Substitutions in a minibinder against an Aspergillus inhibitor I9 domain-containing protein

Target, the inhibitor I9 domain-containing protein from Aspergillus: MPKYTAIISYNSREAYQQHGSQIEQIANDLFKAKGATEQTPFFSTRSIPPSHRTSFVLPDGASADELRSAALPEGVSCQINEA

Starting binder: GFRIIITQKTEGEDSIVYDKNIEAKTKKDKKKYAKILLLFAEILLEDDGTEKGYLNAIDENNKKHELEVDPSLFDTEKKIEKAAKKFVLLILNQ

Predicted structure:
């Protein structure tokens, strides 16, 4: 089962202020809906705005591209990288 | 092996400045590196123009580890690999 790293970033401080308290839950719901397992806790960077980092596995045949194209709130981006 | 992603934050933007898998050369190292679930680094520019570096990891028990380092460790691929491997060993020697 392939392993992935996800990096959630904000395009502005305003996006962080608006979504920061909810974005980890939104992302977790998205990842779980696509079959993610063995997910690490989020590790947030020291910067302001922070980025949020996690790692998880997807089942064989799952499409990481669906995660990359999934709708996130305005001003929030997510990079998905296969390990 | 393990993947290390290094980001640098400038004016609210995260840029990836290094993204490589660091290969385990032996079966023993492969077993050790597999115990790190997430590893990354950050270069943070302070208001006074100085840079600070951080190595960050989550181990197999979901424990978070952070180590402040001199950002010159990120100058070359050789230094990056050495610093990352040393950090992994420090975590596992607990």
């Amino acid at each position: 089962m392939p392993k992935y790293t996800a990096i959630i970033s904000y395009n502005s401080r305003e996006a962080y202020q608006q979504h920061g308290s909810q974005i980890e839950q939104i992302a977790n719901d998205l990842f779980k809906a696509k079959g993610a397992t063995e997910q690490t806790p989020f590790f947030s960077t020291r910067s302001i705005p922070p980025s949020h980092r996690t790692s998880f596995v997807l089942p064989d045949g799952a499409s990481a591209d669906e995660l990359r194209s999934a709708a996130l709130p305005e001003g929030v981006s997510c990079q998905i990288n296969e390990a | 092996g393990f993947r290390i992603i290094i980001t640098q934050k400038t004016e609210g933007e995260d840029s990836i400045v290094y993204d490589k898998n660091i290969e385990a050369k032996t079966k023993k190292d492969k077993k050790k590196y597999a115990k790190i679930l997430l590893l990354f680094a950050e270069i943070l520019l302070e208001d006074d123009g100085t840079e600070k570096g951080y190595l960050n990891a989550i181990d197999e028990n979901n424990k978070k580890h952070e180590l402040e380092v001199d950002p010159s460790l990120f100058d070359t691929e050789k230094k990056i690999e050495k610093a990352a491997k040393k950090f992994v060993l420090l975590i596992l020697n607990q």

All structures and binding outcomes described here were computed, and none were measured.

1. Binder phenylalanine 40 was changed to leucine. The phenylalanine sat in strand 3, against target Phe43, Thr45 and Arg53. The variant was expected to be a much weaker binder than the starting design, which remained the current lead. It could not be placed on the target with confidence. Leucine is also hydrophobic, so this patch probably needed the size and flat face of an aromatic ring.

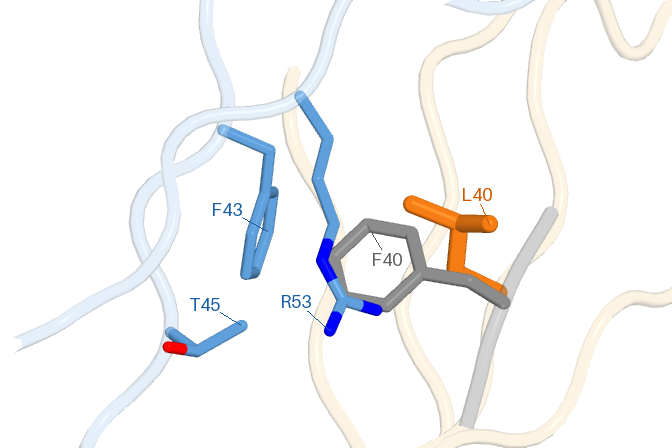
Phenylalanine 40 to leucine, with the old side chain in gray, the new one in orange, and target Phe43, Thr45 and Arg53 in blue. Only one of the repeated predictions is pictured each time, with dashes for its possible hydrogen bonds; some don't hold up in repeat predictions, and the text doesn't count them.

2. This trial combined isoleucine 36 to aspartate, lysine 64 to phenylalanine and glutamate 66 to tyrosine. Loop residue Ile36 had only grazed target Lys3. In strand 5, Lys64 had hydrogen bonded to the target's Phe42 backbone and leaned on its Phe43, while Glu66 had formed a salt bridge with target Arg46. The combination was predicted to be very harmful and was dropped. No reliable pose emerged. Losing the polar contacts of strand 5 was a plausible cause, though no single substitution could be blamed.

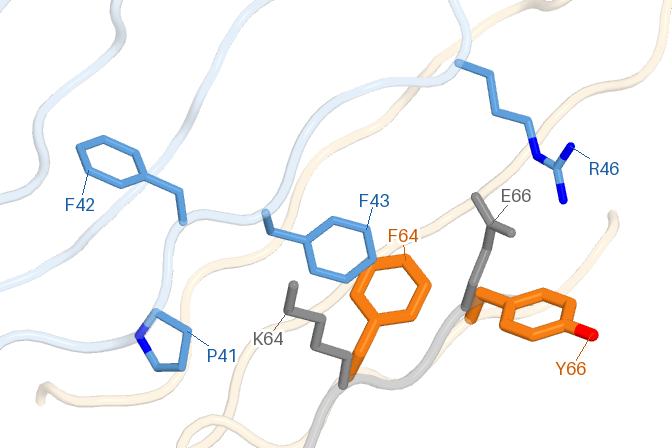
Lysine 64 to phenylalanine and glutamate 66 to tyrosine, overlaid on the earlier pose beside target Pro41, Phe42, Phe43 and Arg46.

3. Alanine 57, a strand 4 residue that just brushed target Phe43, was changed to valine. The result was inferior by the score and was not kept. Its position on the target was uncertain. The branched side chain may have fitted the binder's own fold less well than alanine's methyl group.

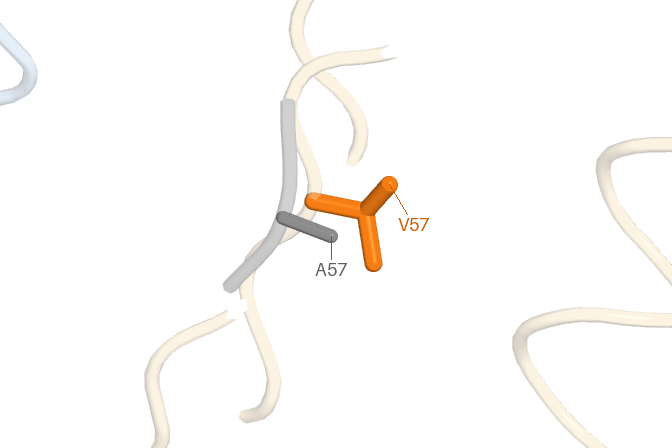
Alanine 57 to valine, with no target residue near enough to draw.

4. In strand 3, leucine 37 was changed to lysine. The leucine had rested on target Thr40, with its backbone hydrogen bonded to target Lys3 and Ser55. The modelled interaction got stronger, and this variant became the current lead. Lys37 kept the same contacts, as backbone bonds and a long aliphatic stem would allow. Elsewhere, binder Glu42 gained a hydrogen bond to the target's Ser47 backbone, while binder Arg3, Phe40 and Glu66 lost some contact. These mixed shifts did not clearly explain the gain.

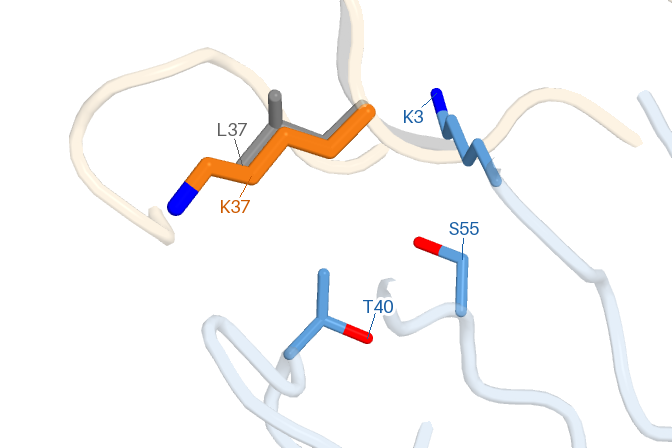
Leucine 37 to lysine, beside target Lys3, Thr40 and Ser55.

5. Next came asparagine 56 to isoleucine, at a strand 4 position that lay against target Phe43. This substitution was predicted to be very harmful, so Asn56 stayed. The variant had no dependable binding pose. Although a hydrophobic residue might seem a natural partner for phenylalanine, the site may have depended on asparagine's compact shape or polar amide.

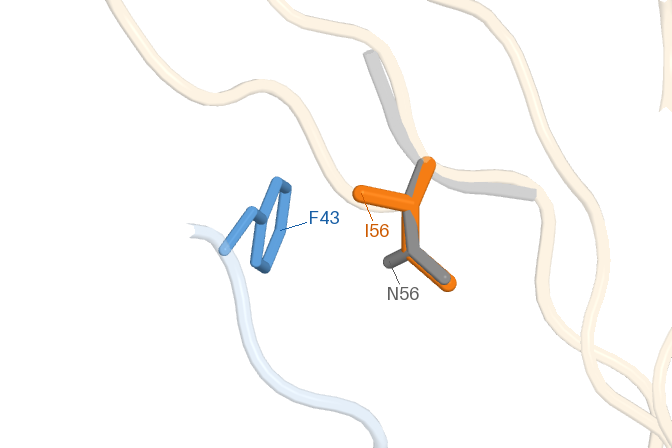
Asparagine 56 to isoleucine, overlaid on the earlier pose next to target Phe43.

6. Threonine 10, in strand 1 and without lasting target contact, was changed to glutamine. The variant was expected to be a weaker binder than the current lead and was set aside. Gln10 made no consistent contact either. Threonine favors β-strands, so the cost may have arisen within the binder's sheet.

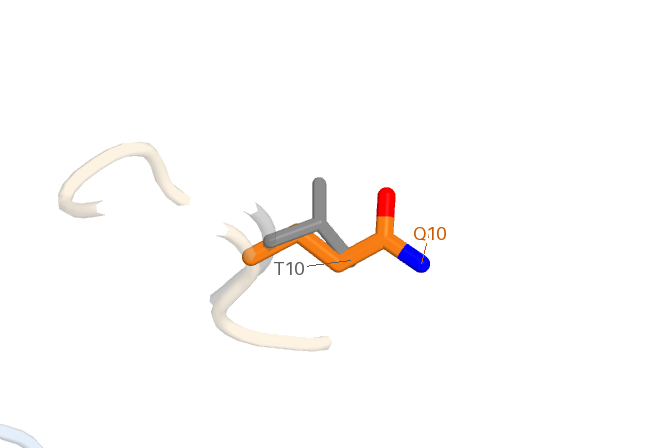
Threonine 10 to glutamine, with no target residue within drawing range.

7. Also in strand 1, glutamine 8 was changed to asparagine. The glutamine had no regular partner on the target. This design was superior by the score and took over as the current lead. Asn8 likewise made no steady contact, but binder Leu38 now reached target Ser55, and binder Glu42 lost its bond to the target's Ser47 backbone. Any benefit of the shorter side chain was presumably indirect.

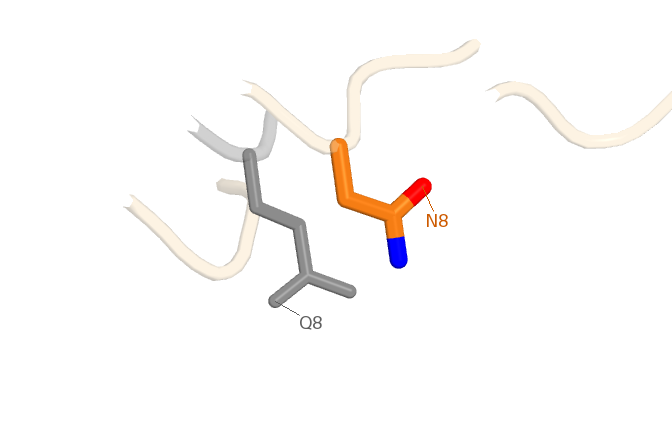
Glutamine 8 to asparagine, with no target residue close enough to show.

8. Alanine 57, still only skimming target Phe43 from strand 4, was changed to serine. The modelled interaction got much weaker, and alanine was retained. Ser57 touched that ring just as lightly. Binder Ile5 lost contact with target Ile7, and binder Glu42 lost its packing and backbone bond with target Arg46, although new contacts appeared, including a salt bridge from Glu42 to target Arg53. Together with the valine result, this suggested that position 57 needed to be both small and nonpolar.

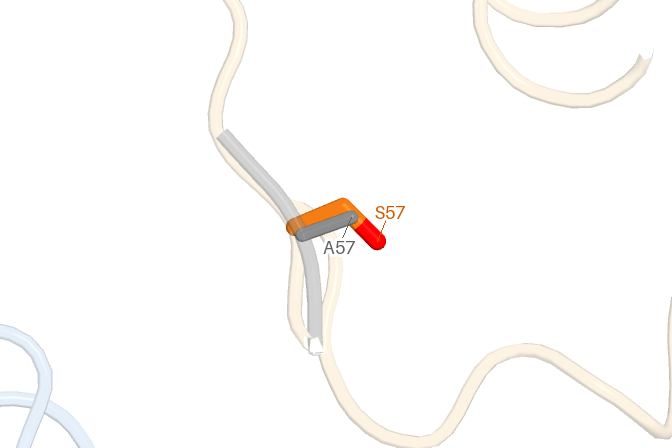
Alanine 57 to serine, with the target too distant to draw.

9. Isoleucine 5, which lay against target Ile7 from strand 1, was changed to glutamine. The substitution was predicted to be harmful and was not carried forward. Gln5 formed a hydrogen bond to target Arg53 in place of the hydrophobic contact. That was probably a poor exchange, since polar groups must give up bonds to water in order to pair with each other.

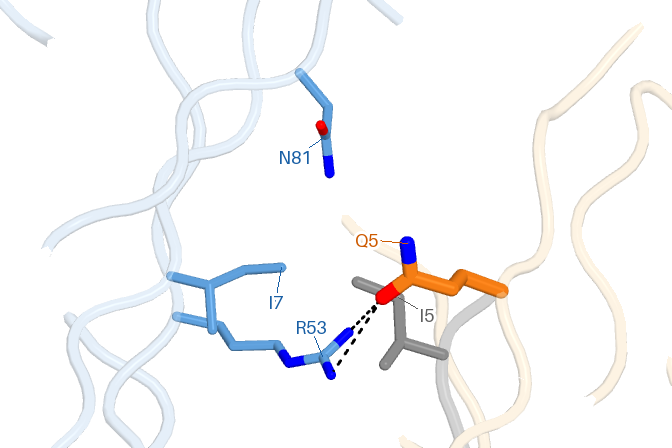
Isoleucine 5 to glutamine, with target Ile7, Arg53 and Asn81.

10. This trial combined phenylalanine 2 to methionine in a loop, glutamate 23 to aspartate in strand 2, and lysine 27 to glutamate in helix 1. None of the old residues touched the target consistently. The variant was expected to be a stronger binder, and all three substitutions entered the current lead. The new residues also lacked steady contacts, so the interface offered no explanation, and the credit could not be divided among them.

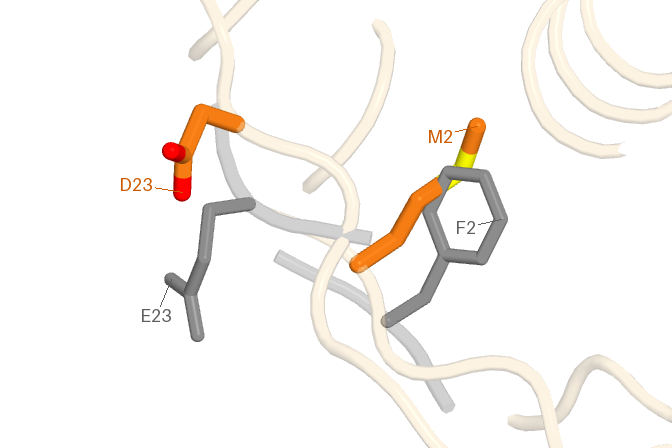
Phenylalanine 2 to methionine and glutamate 23 to aspartate, with no target residue near enough to draw.

11. Phenylalanine 40 to asparagine and leucine 44 to proline, both in strand 3, were tried with asparagine 62 to aspartate in strand 5. Phe40 had covered target Phe43 and Arg53, Leu44 had met target Arg46 and Ser47, and Asn62 had touched target Pro41. The design was far inferior by the score and was discarded. No trustworthy pose was found. Removing the ring or putting proline into a strand could each have been disruptive, but the trial did not separate the substitutions.

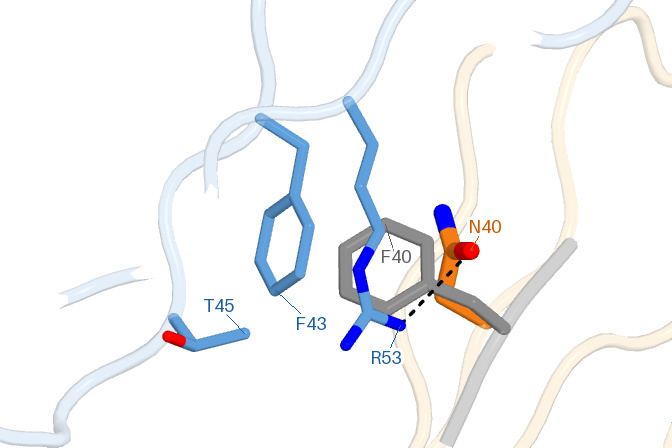
Phenylalanine 40 to asparagine, beside target Phe43, Thr45 and Arg53.

12. Threonine 10 to glutamine was tried again, now on the updated lead, where this strand 1 residue still had no stable target contact. This time it was predicted to be very harmful, and Thr10 stayed. Gln10 again found no partner, while binder Glu42 stopped packing against target Arg46. A loss in both backgrounds supported the idea that threonine helped to shape the binder's sheet.

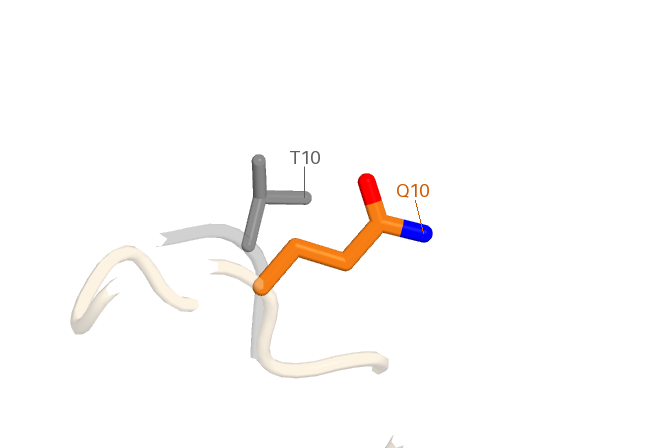
Threonine 10 to glutamine, with no target residue close enough to include.

13. Phenylalanine 40, lying across target Phe43 and Arg53, was changed to valine. The modelled interaction became much weaker, leaving the current lead in place. Val40 still touched both residues, but binder Ile58 and Lys64 lost their packing on target Phe43, and binder Thr7 lost its hydrogen bond to target Arg53. As with leucine, a smaller aliphatic group seemed unable to replace the ring, which may also have organized the neighboring contacts.

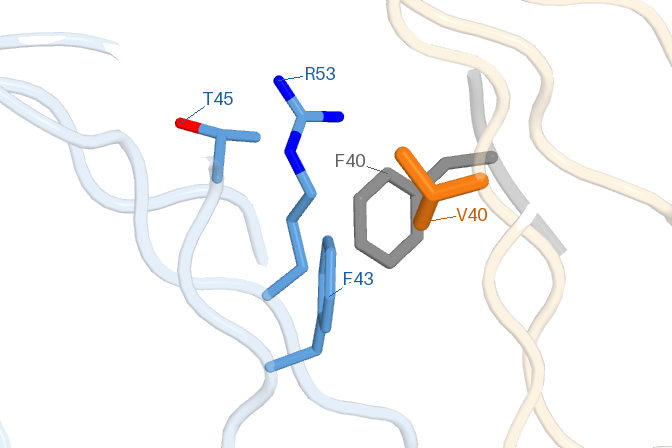
Phenylalanine 40 to valine, beside target Phe43, Thr45 and Arg53.

14. Lysine 20, a strand 2 residue with no persistent target contact, was changed to leucine. The substitution was predicted to be helpful and joined the current lead. Leu20 did not engage the target itself. However, binder Asn8 gained a hydrogen bond to target Gln79 and binder Val17 settled against target Thr45 and Arg53, while binder Arg3 let go of target Asn81 and Glu82, and binder Thr7 lost its bond to Arg53. The leucine may have altered how strands 1 and 2 faced the target.

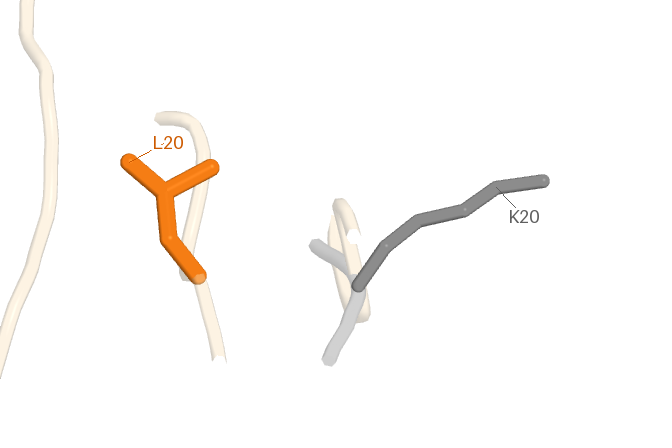
Lysine 20 to leucine, with the old binder overlaid on the new pose and no target residue near enough to draw.

15. Leucine 44, which rested against target Arg46 and Ser47 from strand 3, was changed to aspartate. This was predicted to be harmless but brought no clear gain, so Leu44 was kept. Asp44 made only glancing contact with the same residues. Either the leucine's packing contributed little, or a negative charge near the arginine made up for its loss.

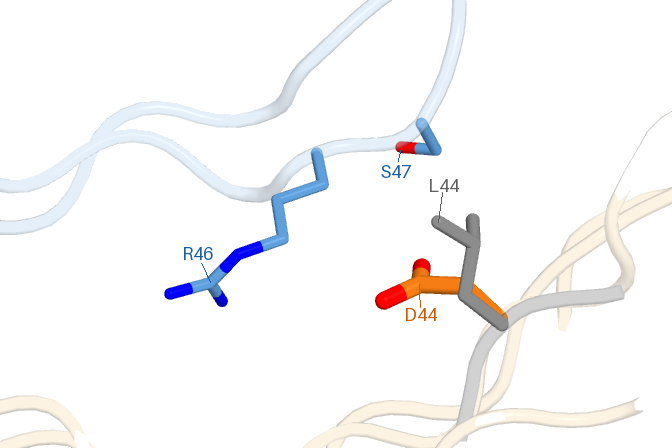
Leucine 44 to aspartate, next to target Arg46 and Ser47.

16. Binder glutamate 13, a loop residue in light contact with target Arg13, was changed to methionine. The modelled interaction stayed about the same, and the current lead was unchanged. Met13 had no lasting target contact, which suggested that the loose pairing of opposite charges had been worth little.

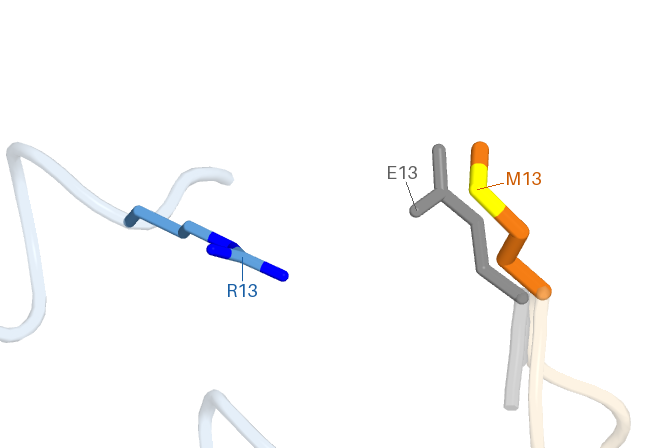
Binder glutamate 13 to methionine, near target Arg13.

17. Glutamate 42 to phenylalanine in strand 3 was combined with lysine 64 to leucine and glutamate 66 to glutamine in strand 5. Both glutamates had formed salt bridges with target Arg46, and Glu42 had also bonded to its backbone and packed against it and target Thr45. Lys64 had bonded to the target's Phe42 backbone and, like Glu66, touched target Phe43. The variant was expected to be a weaker binder and was not adopted. The new phenylalanine lay on target Thr45 and Arg46, Leu64 met target Pro41 and Phe43, and binder Gln66 and Tyr54 hydrogen bonded to Arg46. These contacts probably did not repay the lost salt bridges and backbone bonds, though each substitution's share was unknown.

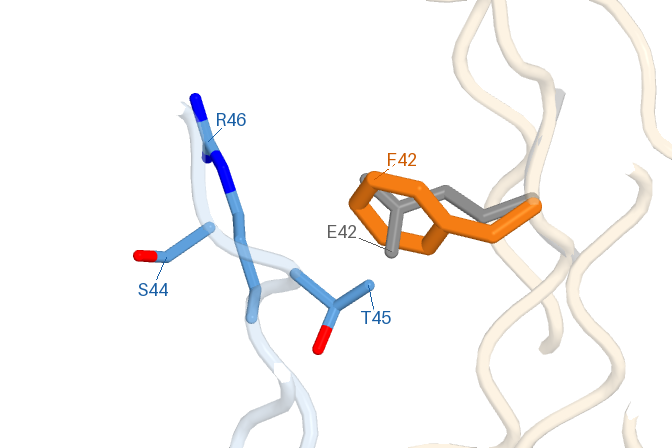
Glutamate 42 to phenylalanine, with target Ser44, Thr45 and Arg46.

The best design overall came from trial 14 and was expected to be a much stronger binder than the start. It carried phenylalanine 2 to methionine, glutamine 8 to asparagine, lysine 20 to leucine, glutamate 23 to aspartate, lysine 27 to glutamate and leucine 37 to lysine, and its interface was predicted with confidence.

Final binder: GMRIIITNKTEGEDSIVYDLNIDAKTEKDKKKYAKIKLLFAEILLEDDGTEKGYLNAIDENNKKHELEVDPSLFDTEKKIEKAAKKFVLLILNQ

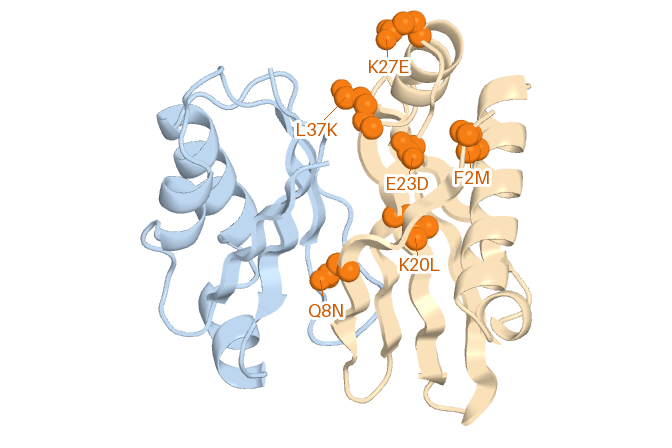
The whole final complex, with the target in pale blue, the binder in pale orange, and side chains that differ from the start as orange spheres.

For this target, the predictions favored a binder sheet that covered target Phe43 and offered acidic partners to the nearby arginines. Binder position 40 did best with an aromatic ring against target Phe43 and Arg53, alongside a compact, polar Asn56. Binder Glu42 and Glu66 paired with target Arg46, and binder Lys64 bonded to the target's Phe42 backbone, although these were only tested in combinations. Lysine was preferred to leucine at binder position 37, whose backbone bonded to target Ser55. Packing by binder Val17, Leu38, Tyr54 and Ile58 and a salt bridge from binder Asp19 to target Arg53 also featured, but those positions were never varied. Positions 13 and 44 tolerated methionine and aspartate, respectively.

The predictions argued against shrinking binder Phe40, putting isoleucine at position 56 or glutamine at position 5, and trading the charged interface residues together for neutral ones. They also favored keeping binder Ala57 and Thr10, despite little or no target contact. Most retained substitutions likewise arose at positions without steady contacts, so the predictions favored preserving the central interface while varying the residues around and behind it.